# Side-chain swaps in a nanobody modelled against an anti-sigma factor antagonist

The target was an anti-sigma factor antagonist from *Actinoplanes*, or possibly one domain of it.

Target sequence: MDQTALIDVELDRGHLPAALVVRISGELDFGTTPKVLSVIEGEPPAGSSMIVDLSEVGFCDSSALGVLILVQQATETVGGRTFLAGAQRQVSSALRVTSLDQLFVMCADVDAALHEIRTA

Starting nanobody, numbered sequentially along the chain: QVQLVESGGGLVQPGGSLRLSCAASGFTSGNIIMAWFRQAPGKEREGVSWLNSYNGVKTYVDSVKDRFTISRHNANNTVYLQMNMLKPEDTAIYYCAAFVIDFSGGPIDFSYYWGQGTQVTVSS

A model of the two together, with the target as the first chain:
């Protein structure tokens, strides 16, 4: 089965320099994570936070957790924080069982994450 | 197979210092993030510090910034947590963890491992 057609990744640069919004839709798993990595390579810019919009991600496996950690580490390197917006129950549960949720700021949606960044 | 063994815990007075060690073995290739977590009695396990072994990036939770330092011996997989200015609220079992992210075969392969824990008690 061709898994690369099951995911879409869109960068929204409209909130820079404060944050880069990454919108992911579809299934985030071992077959689709290479596309995500290629799209976000080199992101975010220095000093920017990253908001990963997961509201349209209904399925997530351990490969998805790996991608999220790589994003967090890249963002920390440039001085930003990583926000996970709209994570559905499966995604949030997987982060909690591994205690990896503590690397991220969990927010209800992208607007909540933007508000947190602006009021910090 | 990955194995993690913590040591260096003990009883210390407030304001004191301890250095925890995590001897790690059995790693294969991949991006390895070494971490320290802690669990106080009756509390959920919480992250303390992370070290990305590939790029050297270190992350700390706010409550331990400027007091704790994570580090790694360059020649082996021993990871340390230097804990200074310890407070009673730092009392917990401290766990070493490893998160292994391997994408050499294309798709990401993610695994995680926990040590047995070492007790740190900060009490006057």
């Amino acid at each position: 089965m061709d898994q690369t057609a099951l995911i879409d990744v869109e960068l929204d640069r409209g909130h820079l320099p404060a944050a880069l919004v990454v919108r992911i839709s579809g299934e985030l798993d071992f077959g689709t994570t290479p596309k995500v990595l290629s799209v976000i390579e080199g992101e975010p810019p220095a000093g920017s936070s990253m908001i990963v919009d997961l509201s349209e991600v209904g399925f997530c496996d351990s490969s998805a957790l790996g991608v999220l950690i790589l994003v967090q580490q890249a963002t920390e390197t440039v001085g930003g924080r990583t926000f996970l917006a709209g994570a559905q129950r499966q995604v949030s549960s997987a982060l909690r069982v591994t205690s990896l949720d503590q690397l991220f700021v969990m927010c209800a949606d992208v607007d909540a994450a933007l508000h947190e960044i602006r009021t910090a | 197979q990955v194995q993690l063994v913590e040591s260096g815990g003990g009883l210390v007075q407030p304001g004191g210092s301890l250095r925890l060690s995590c001897a790690a073995s059995g790693f294969t290739s991949g991006n390895i993030i070494m971490a320290w977590f802690r669990q106080a009695p009756g509390k959920e396990r919480e992250g303390v510090s992370w070290l990305n072994s590939y790029n050297g990036v270190k992350t700390y939770v706010d409550s331990v910034k400027d007091r704790f330092t994570i580090s790694r011996h360059n020649a082996n997989n021993t990871v340390y947590l230097q804990m200074n200015m310890l407070k009673p609220e730092d009392t917990a079992i401290y766990y070493c963890a490893a998160f292994v992210i391997d994408f050499s075969g294309g798709p990401i392969d993610f695994s995680y491992y926990w040590g047995q824990g070492t007790q740190v008690t900060v009490s006057s």

All structures and binding effects described here were computed, and none of the binders was made or tested.

## The flanks of the interface

The first round changed the binder's Thr59 to Ser, in CDR2, and the variant ranked about level with the starting design. Threonine had only grazed the target's Gln72 and Glu76, whereas serine formed a hydrogen bond to Glu76. Such a bond may be worth little when water can satisfy both partners, and the starting design remained the incumbent.

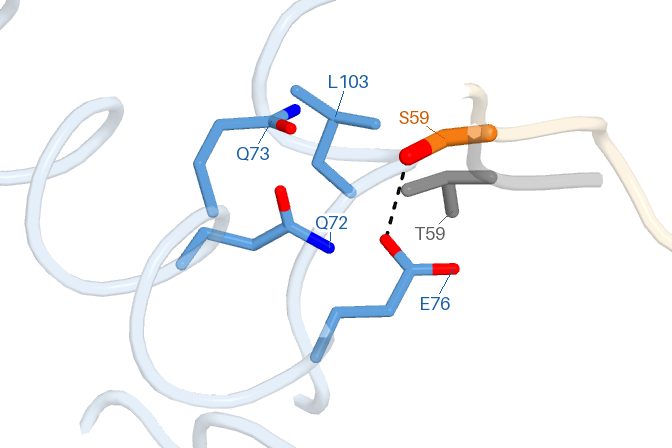
Thr59 to Ser near the target's Gln72, Gln73, Glu76 and Leu103, with the old side chain gray, the new one orange and target residues blue. The close-ups each come from a single predicted structure, whose polar contacts are dashed; the text goes by what most predictions agree on, which may be fewer bonds.

Swapping Pro107 to Gly, in CDR3, made no appreciable predicted difference. Proline had rested against Phe30 in a target loop, while glycine made only faint contact with Phe30 and Pro34. Neither the proline's rigidity nor its packing appeared essential, but the swap was not adopted.

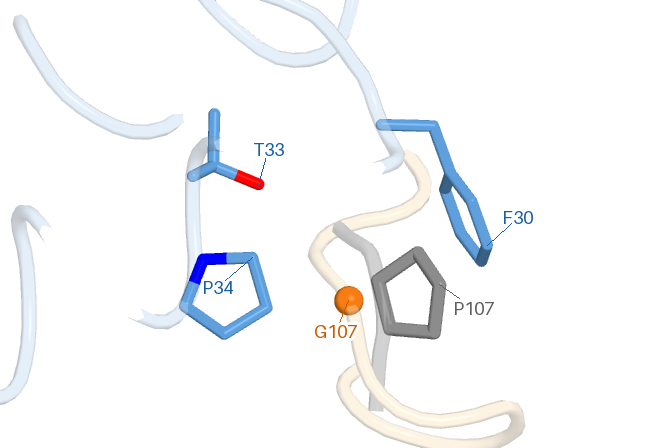
Pro107 to Gly beside the target's Phe30, Thr33 and Pro34.

The next round combined Lys58 to Ile in CDR2 with Ile108 to Lys in CDR3, and was predicted to weaken binding. Position 58 merely brushed the target's Glu76 in either form. Ile108 had packed against the target's Leu37, Ser63 and Val67, with a backbone hydrogen bond to Ser63. Lysine held no stable contact, although the neighbouring Asp109 now met Ser63. A charge on this largely nonpolar patch was the likelier cause, but the swaps were not separated, and both were discarded.

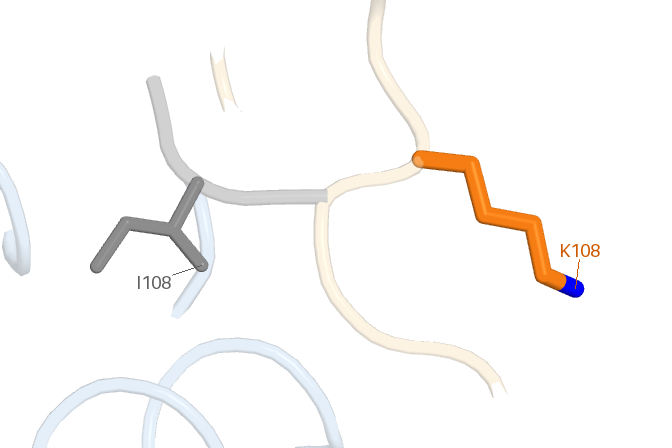
Ile108 to Lys, with the old binder laid onto the new pose and no target residue near enough to draw.

## CDR3 against the helical face

Changing the binder's Phe99 to Gln was predicted to weaken binding severely. The phenyl ring had packed against the target's Leu100, and with glutamine the complex could no longer be modelled with confidence. A flexible, polar amide is a poor substitute for a broad nonpolar ring, which suggested that this ring helped to seat the binder. Phe99 was retained.

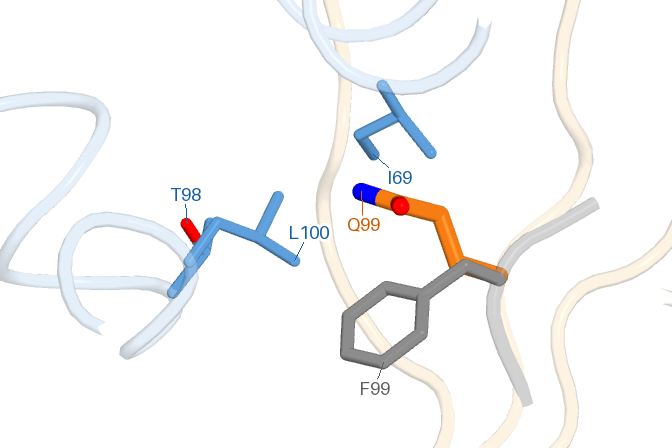
Phe99 to Gln, overlaid on the earlier design's pose near the target's Ile69, Thr98 and Leu100.

Ile101 to Pro, further along CDR3, also ranked lower and was dropped. Isoleucine had covered Gly66, Ile69 and Leu70 on a target helix, where the glycine's lack of a side chain leaves room for close approach. The proline variant had no reliable pose. Proline restricts the backbone and removes its amide hydrogen, so it may have distorted the loop as well as fitting less well.

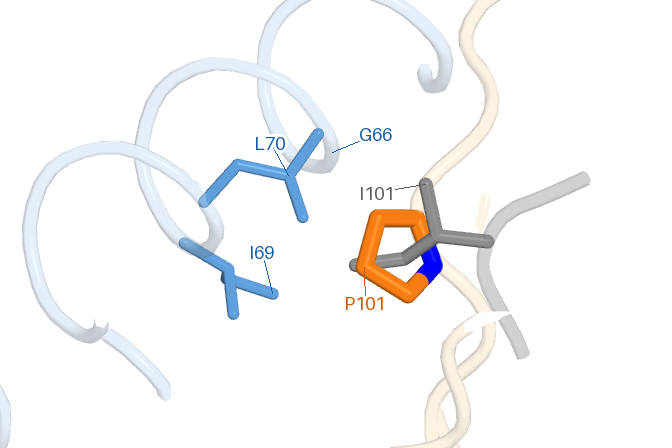
Ile101 to Pro, overlaid on the earlier design's pose beside the target's Gly66, Ile69 and Leu70.

Pairing Asn31 to Met in CDR1 with Ile101 to Tyr gave a design predicted to bind far worse. Asn31 had scarcely reached the target's Leu70, whereas Ile101 had lain directly on the helix. No dependable pose emerged. A tyrosine ring could well be too bulky for that space, although the methionine may have contributed, and neither swap was kept.

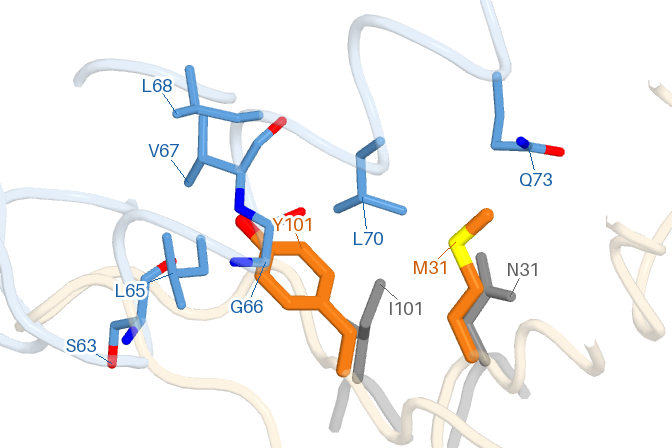
Ile101 to Tyr and Asn31 to Met, overlaid on the earlier pose, with target residues including Gly66, Val67, Leu70 and Gln73.

With Ile101 to Val, the ranking was essentially unchanged. Valine stayed against the target's Gly66 and Leu70 but gave up Ile69, and the binder's Asn55 gained a hydrogen bond to the target's Thr77. Being branched and nonpolar like isoleucine, valine apparently preserved what mattered here. The incumbent stood.

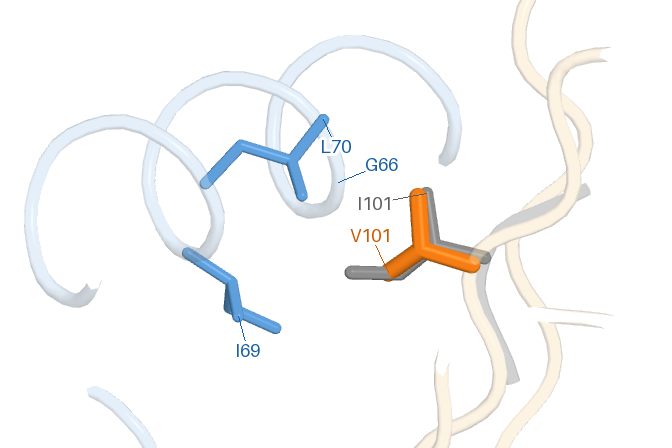
Ile101 to Val against the target's Gly66, Ile69 and Leu70.

A double swap in CDR3, Phe99 to Asp and Phe110 to Leu, was expected to hurt badly. Phe110 had spanned the target's Ser62, Leu65, Gly66, Ile69 and Leu100, sharing that last leucine with Phe99. Without these rings the binder could not be placed confidently, and the pair was rejected. Given the glutamine result, a charge at position 99 might alone explain the loss, so the cost of Leu110 remained unknown.

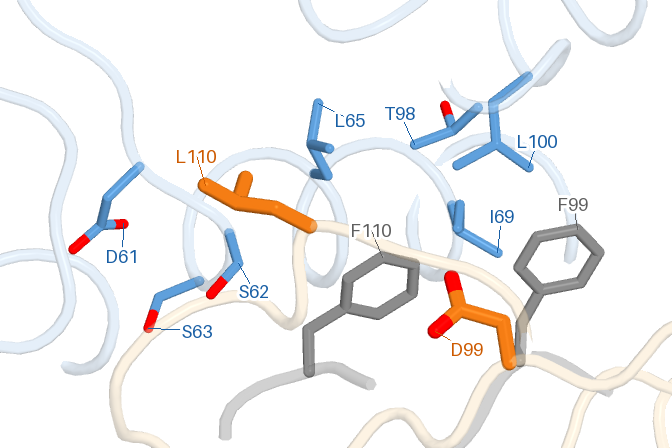
Phe110 to Leu and Phe99 to Asp, overlaid on the earlier pose, with target residues including Ser62, Leu65, Ile69 and Leu100.

## Around the target's Thr98 to Leu103

The variant carrying Ile33 to Thr in CDR1 and Trp50 to Ile in CDR2 ranked far below the incumbent. Ile33 had packed against the target's Ile69, and Trp50 against Gln102 and Leu103. Both replacements offered less nonpolar surface, a plausible reason why no trustworthy pose was found. Their separate effects could not be resolved, and both original residues stayed.

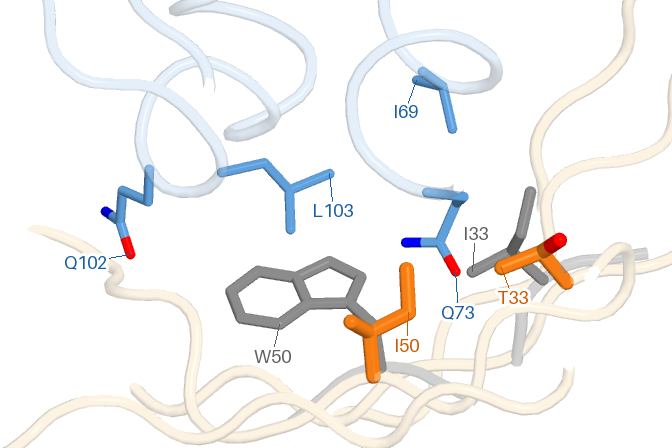
Trp50 to Ile and Ile33 to Thr, overlaid on the earlier pose near the target's Ile69, Gln73, Gln102 and Leu103.

Tyr112 to Gln, near the end of CDR3, was expected neither to help nor to hurt. Tyrosine had leaned on the target's Thr98, which glutamine only skimmed. The same replacement had been very costly at position 99, so this ring seemed comparatively peripheral. The incumbent kept its tyrosine.

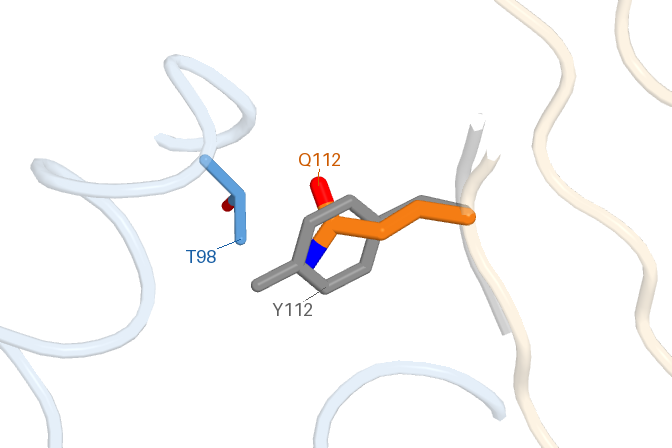
Tyr112 to Gln beside the target's Thr98.

Combining Trp50 to Ser with Phe99 to Asp produced a steep fall in predicted binding. The swaps removed the rings that had covered the target's Gln102, Leu103 and Leu100, and the pose became uncertain. Small polar groups would be poor partners for those leucines. The pair was discarded, but because each swap of Trp50 came with another change, its own importance was never isolated.

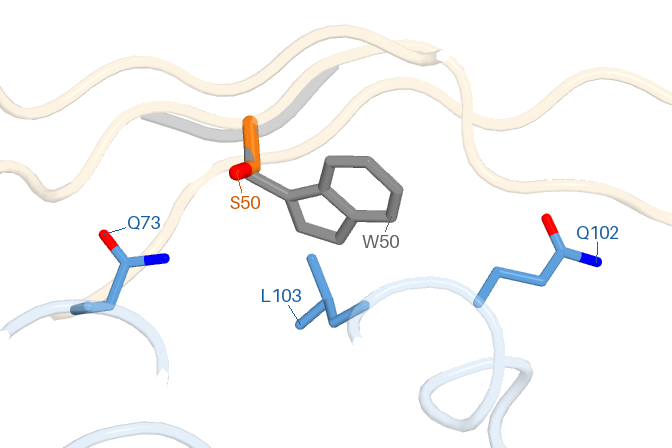
Trp50 to Ser, overlaid on the earlier pose near the target's Gln73, Gln102 and Leu103.

## The Phe30 loop and the Gln73 region

Val57 to Leu in CDR2, together with Pro107 to Tyr in CDR3, was predicted to strengthen binding, and this design became the incumbent. Valine had touched the target's Glu76 and Thr77, while leucine packed against Glu76 alone. Tyrosine kept the contact with the target's Phe30 and extended it to Pro34. Aromatic rings pack well against both phenylalanine and proline, but the gain could not be assigned to either swap.

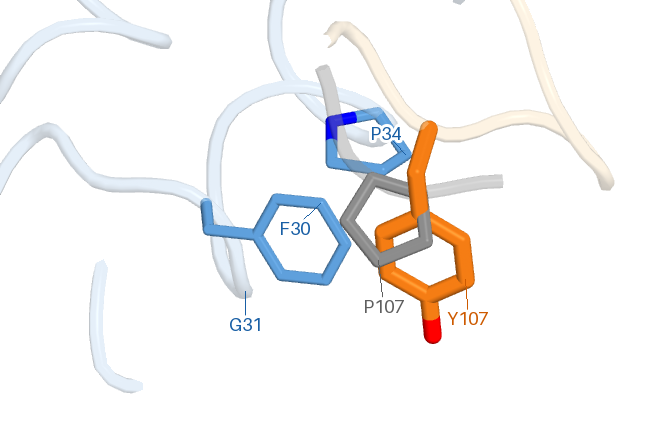
Pro107 to Tyr beside the target's Phe30, Gly31 and Pro34.

Applied to the new incumbent, Phe103 to Ala and Tyr107 to Gln left predicted binding much the same. The binder's Phe103 had packed against the target's Leu37 and Leu70, whereas alanine hardly reached Leu70. Gln107 held Phe30 but not Pro34, and the binder's Ile108 traded Leu70 for Ser63. The variant was not carried forward, but its tolerance of both losses cautioned against crediting the previous gain to Tyr107 alone.

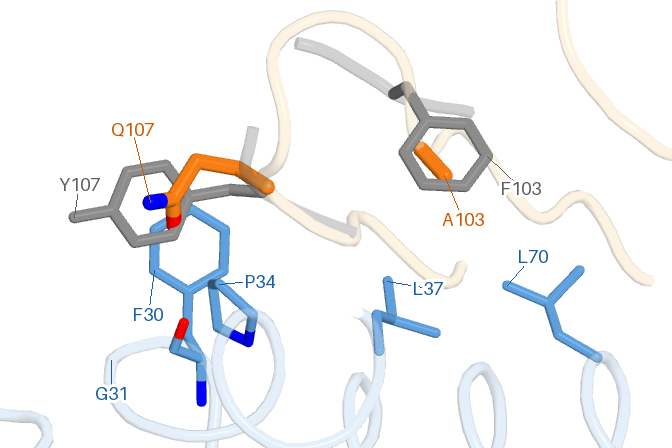
Tyr107 to Gln and Phe103 to Ala, with the target's Phe30, Gly31, Pro34, Leu37 and Leu70.

Asn31 to Gly, in CDR1, was predicted to bind worse. In the incumbent, Asn31 formed a hydrogen bond to the target's Gln73, whereas glycine made no lasting contact. The binder also shifted, and its Ile108 left the target's Leu70. The lost bond, or a more flexible CDR1, may have unsettled the pose, and asparagine was retained.

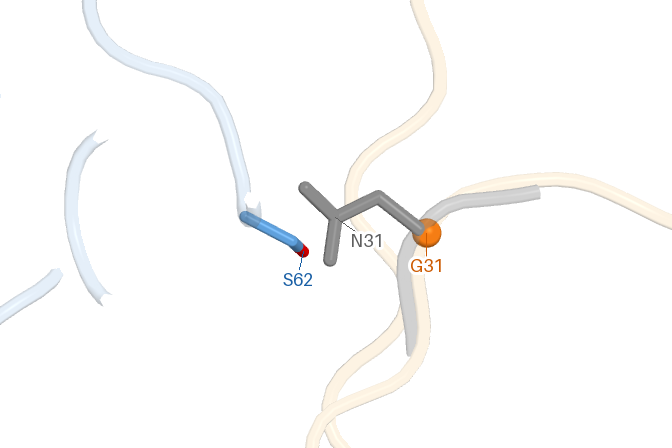
Asn31 to Gly, with the old binder laid onto the new pose and the target's Ser62 shown.

## Polar groups beside the nonpolar core

The single swap Phe99 to Tyr was expected to help, and it replaced the incumbent. The ring still packed against the target's Leu100, and the residue now formed a hydrogen bond to the backbone of Thr98, presumably through its hydroxyl. The backbone of the binder's framework residue Arg45 also gained a hydrogen bond to the target's Gln102. Set against the glutamine and aspartate variants, this suggested that polarity was useful here provided the ring remained.

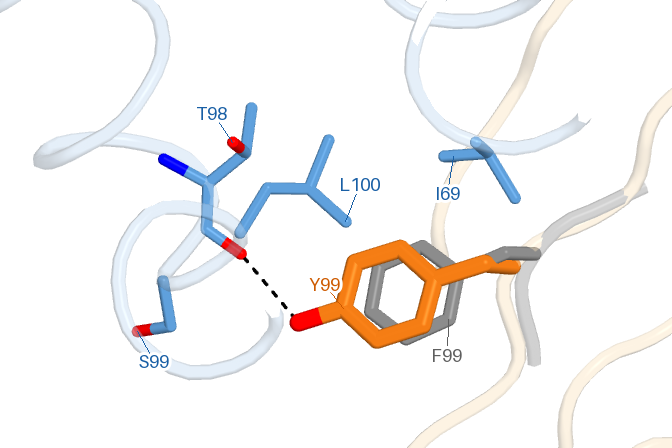
Phe99 to Tyr among the target's Ile69, Thr98, Ser99 and Leu100.

Asn52 to Ser in CDR2, combined with Ile101 to Val, ranked higher and was adopted. Serine kept the hydrogen bond to the target's Gln73 without the asparagine's packing. The binder's Tyr54 now lay against Gln73 and its Asn55 bonded to that residue's backbone, while Asn31 lost its bond there. Val101 touched the target's Gly66 as well as the Ile69 and Leu70 that isoleucine had reached in the incumbent. The smaller side chains may have let the loops settle closer. Valine alone had been neutral, but in an earlier background, so serine could not take sole credit.

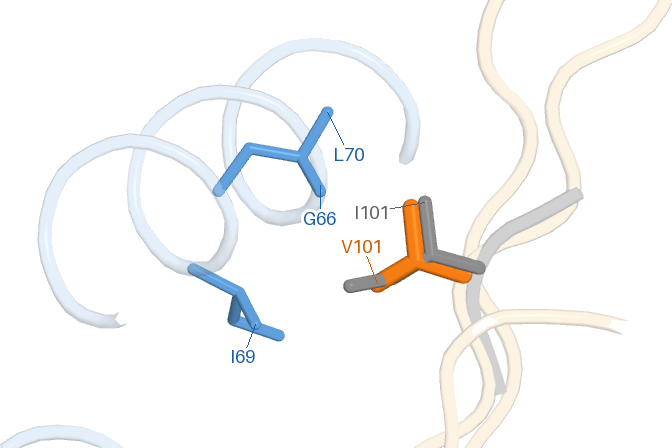
Ile101 to Val on the target helix bearing Gly66, Ile69 and Leu70.

## What the target wants from a binder

The best design overall carried Ser52, Leu57, Tyr99, Val101 and Tyr107. It ranked far above the start, and its interface was modelled with confidence.

Final nanobody: QVQLVESGGGLVQPGGSLRLSCAASGFTSGNIIMAWFRQAPGKEREGVSWLSSYNGLKTYVDSVKDRFTISRHNANNTVYLQMNMLKPEDTAIYYCAAYVVDFSGGYIDFSYYWGQGTQVTVSS

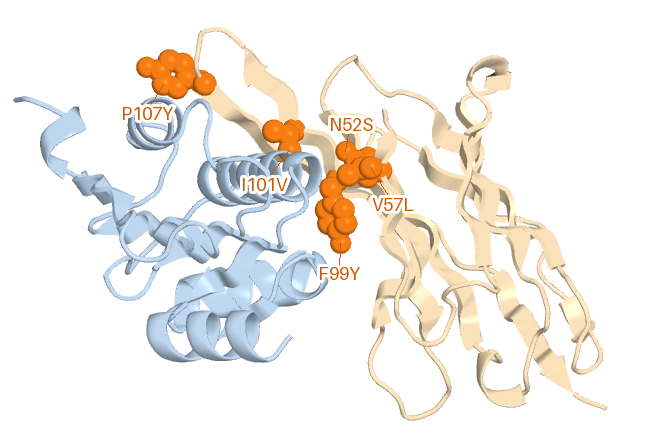
The whole final complex, with the target pale blue, the binder pale orange and side chains that differ from the start as orange spheres.

The predictions favored nonpolar cover over the target's helical face from Leu65 to Leu70 and the adjacent Leu100. The clearest preferences were for an aromatic ring at binder position 99, ideally a tyrosine able to reach the backbone of Thr98, and for valine or isoleucine at 101, over Gly66. The binder's Ile108, Phe110 and Trp50 appeared worth keeping as large nonpolar residues, as did Ile33, although each was changed only alongside another swap.

Around this core, the models favored small polar side chains facing the target's Gln73, Glu76 and Thr77, as supplied by the binder's Ser52, Asn55 and Thr59. The framework contributed an untested salt bridge from the binder's Glu44 to the target's Arg96, along with backbone hydrogen bonds to Gln102. Binder positions 59, 103, 107 and 112 tolerated smaller side chains.

The predictions argued against replacing the ring at 99 with a polar or charged group, and against proline at 101 or glycine at 31. On the weaker evidence of paired swaps, they also disfavored a bulky ring at 101, a charge at 108 and a smaller side chain at 50.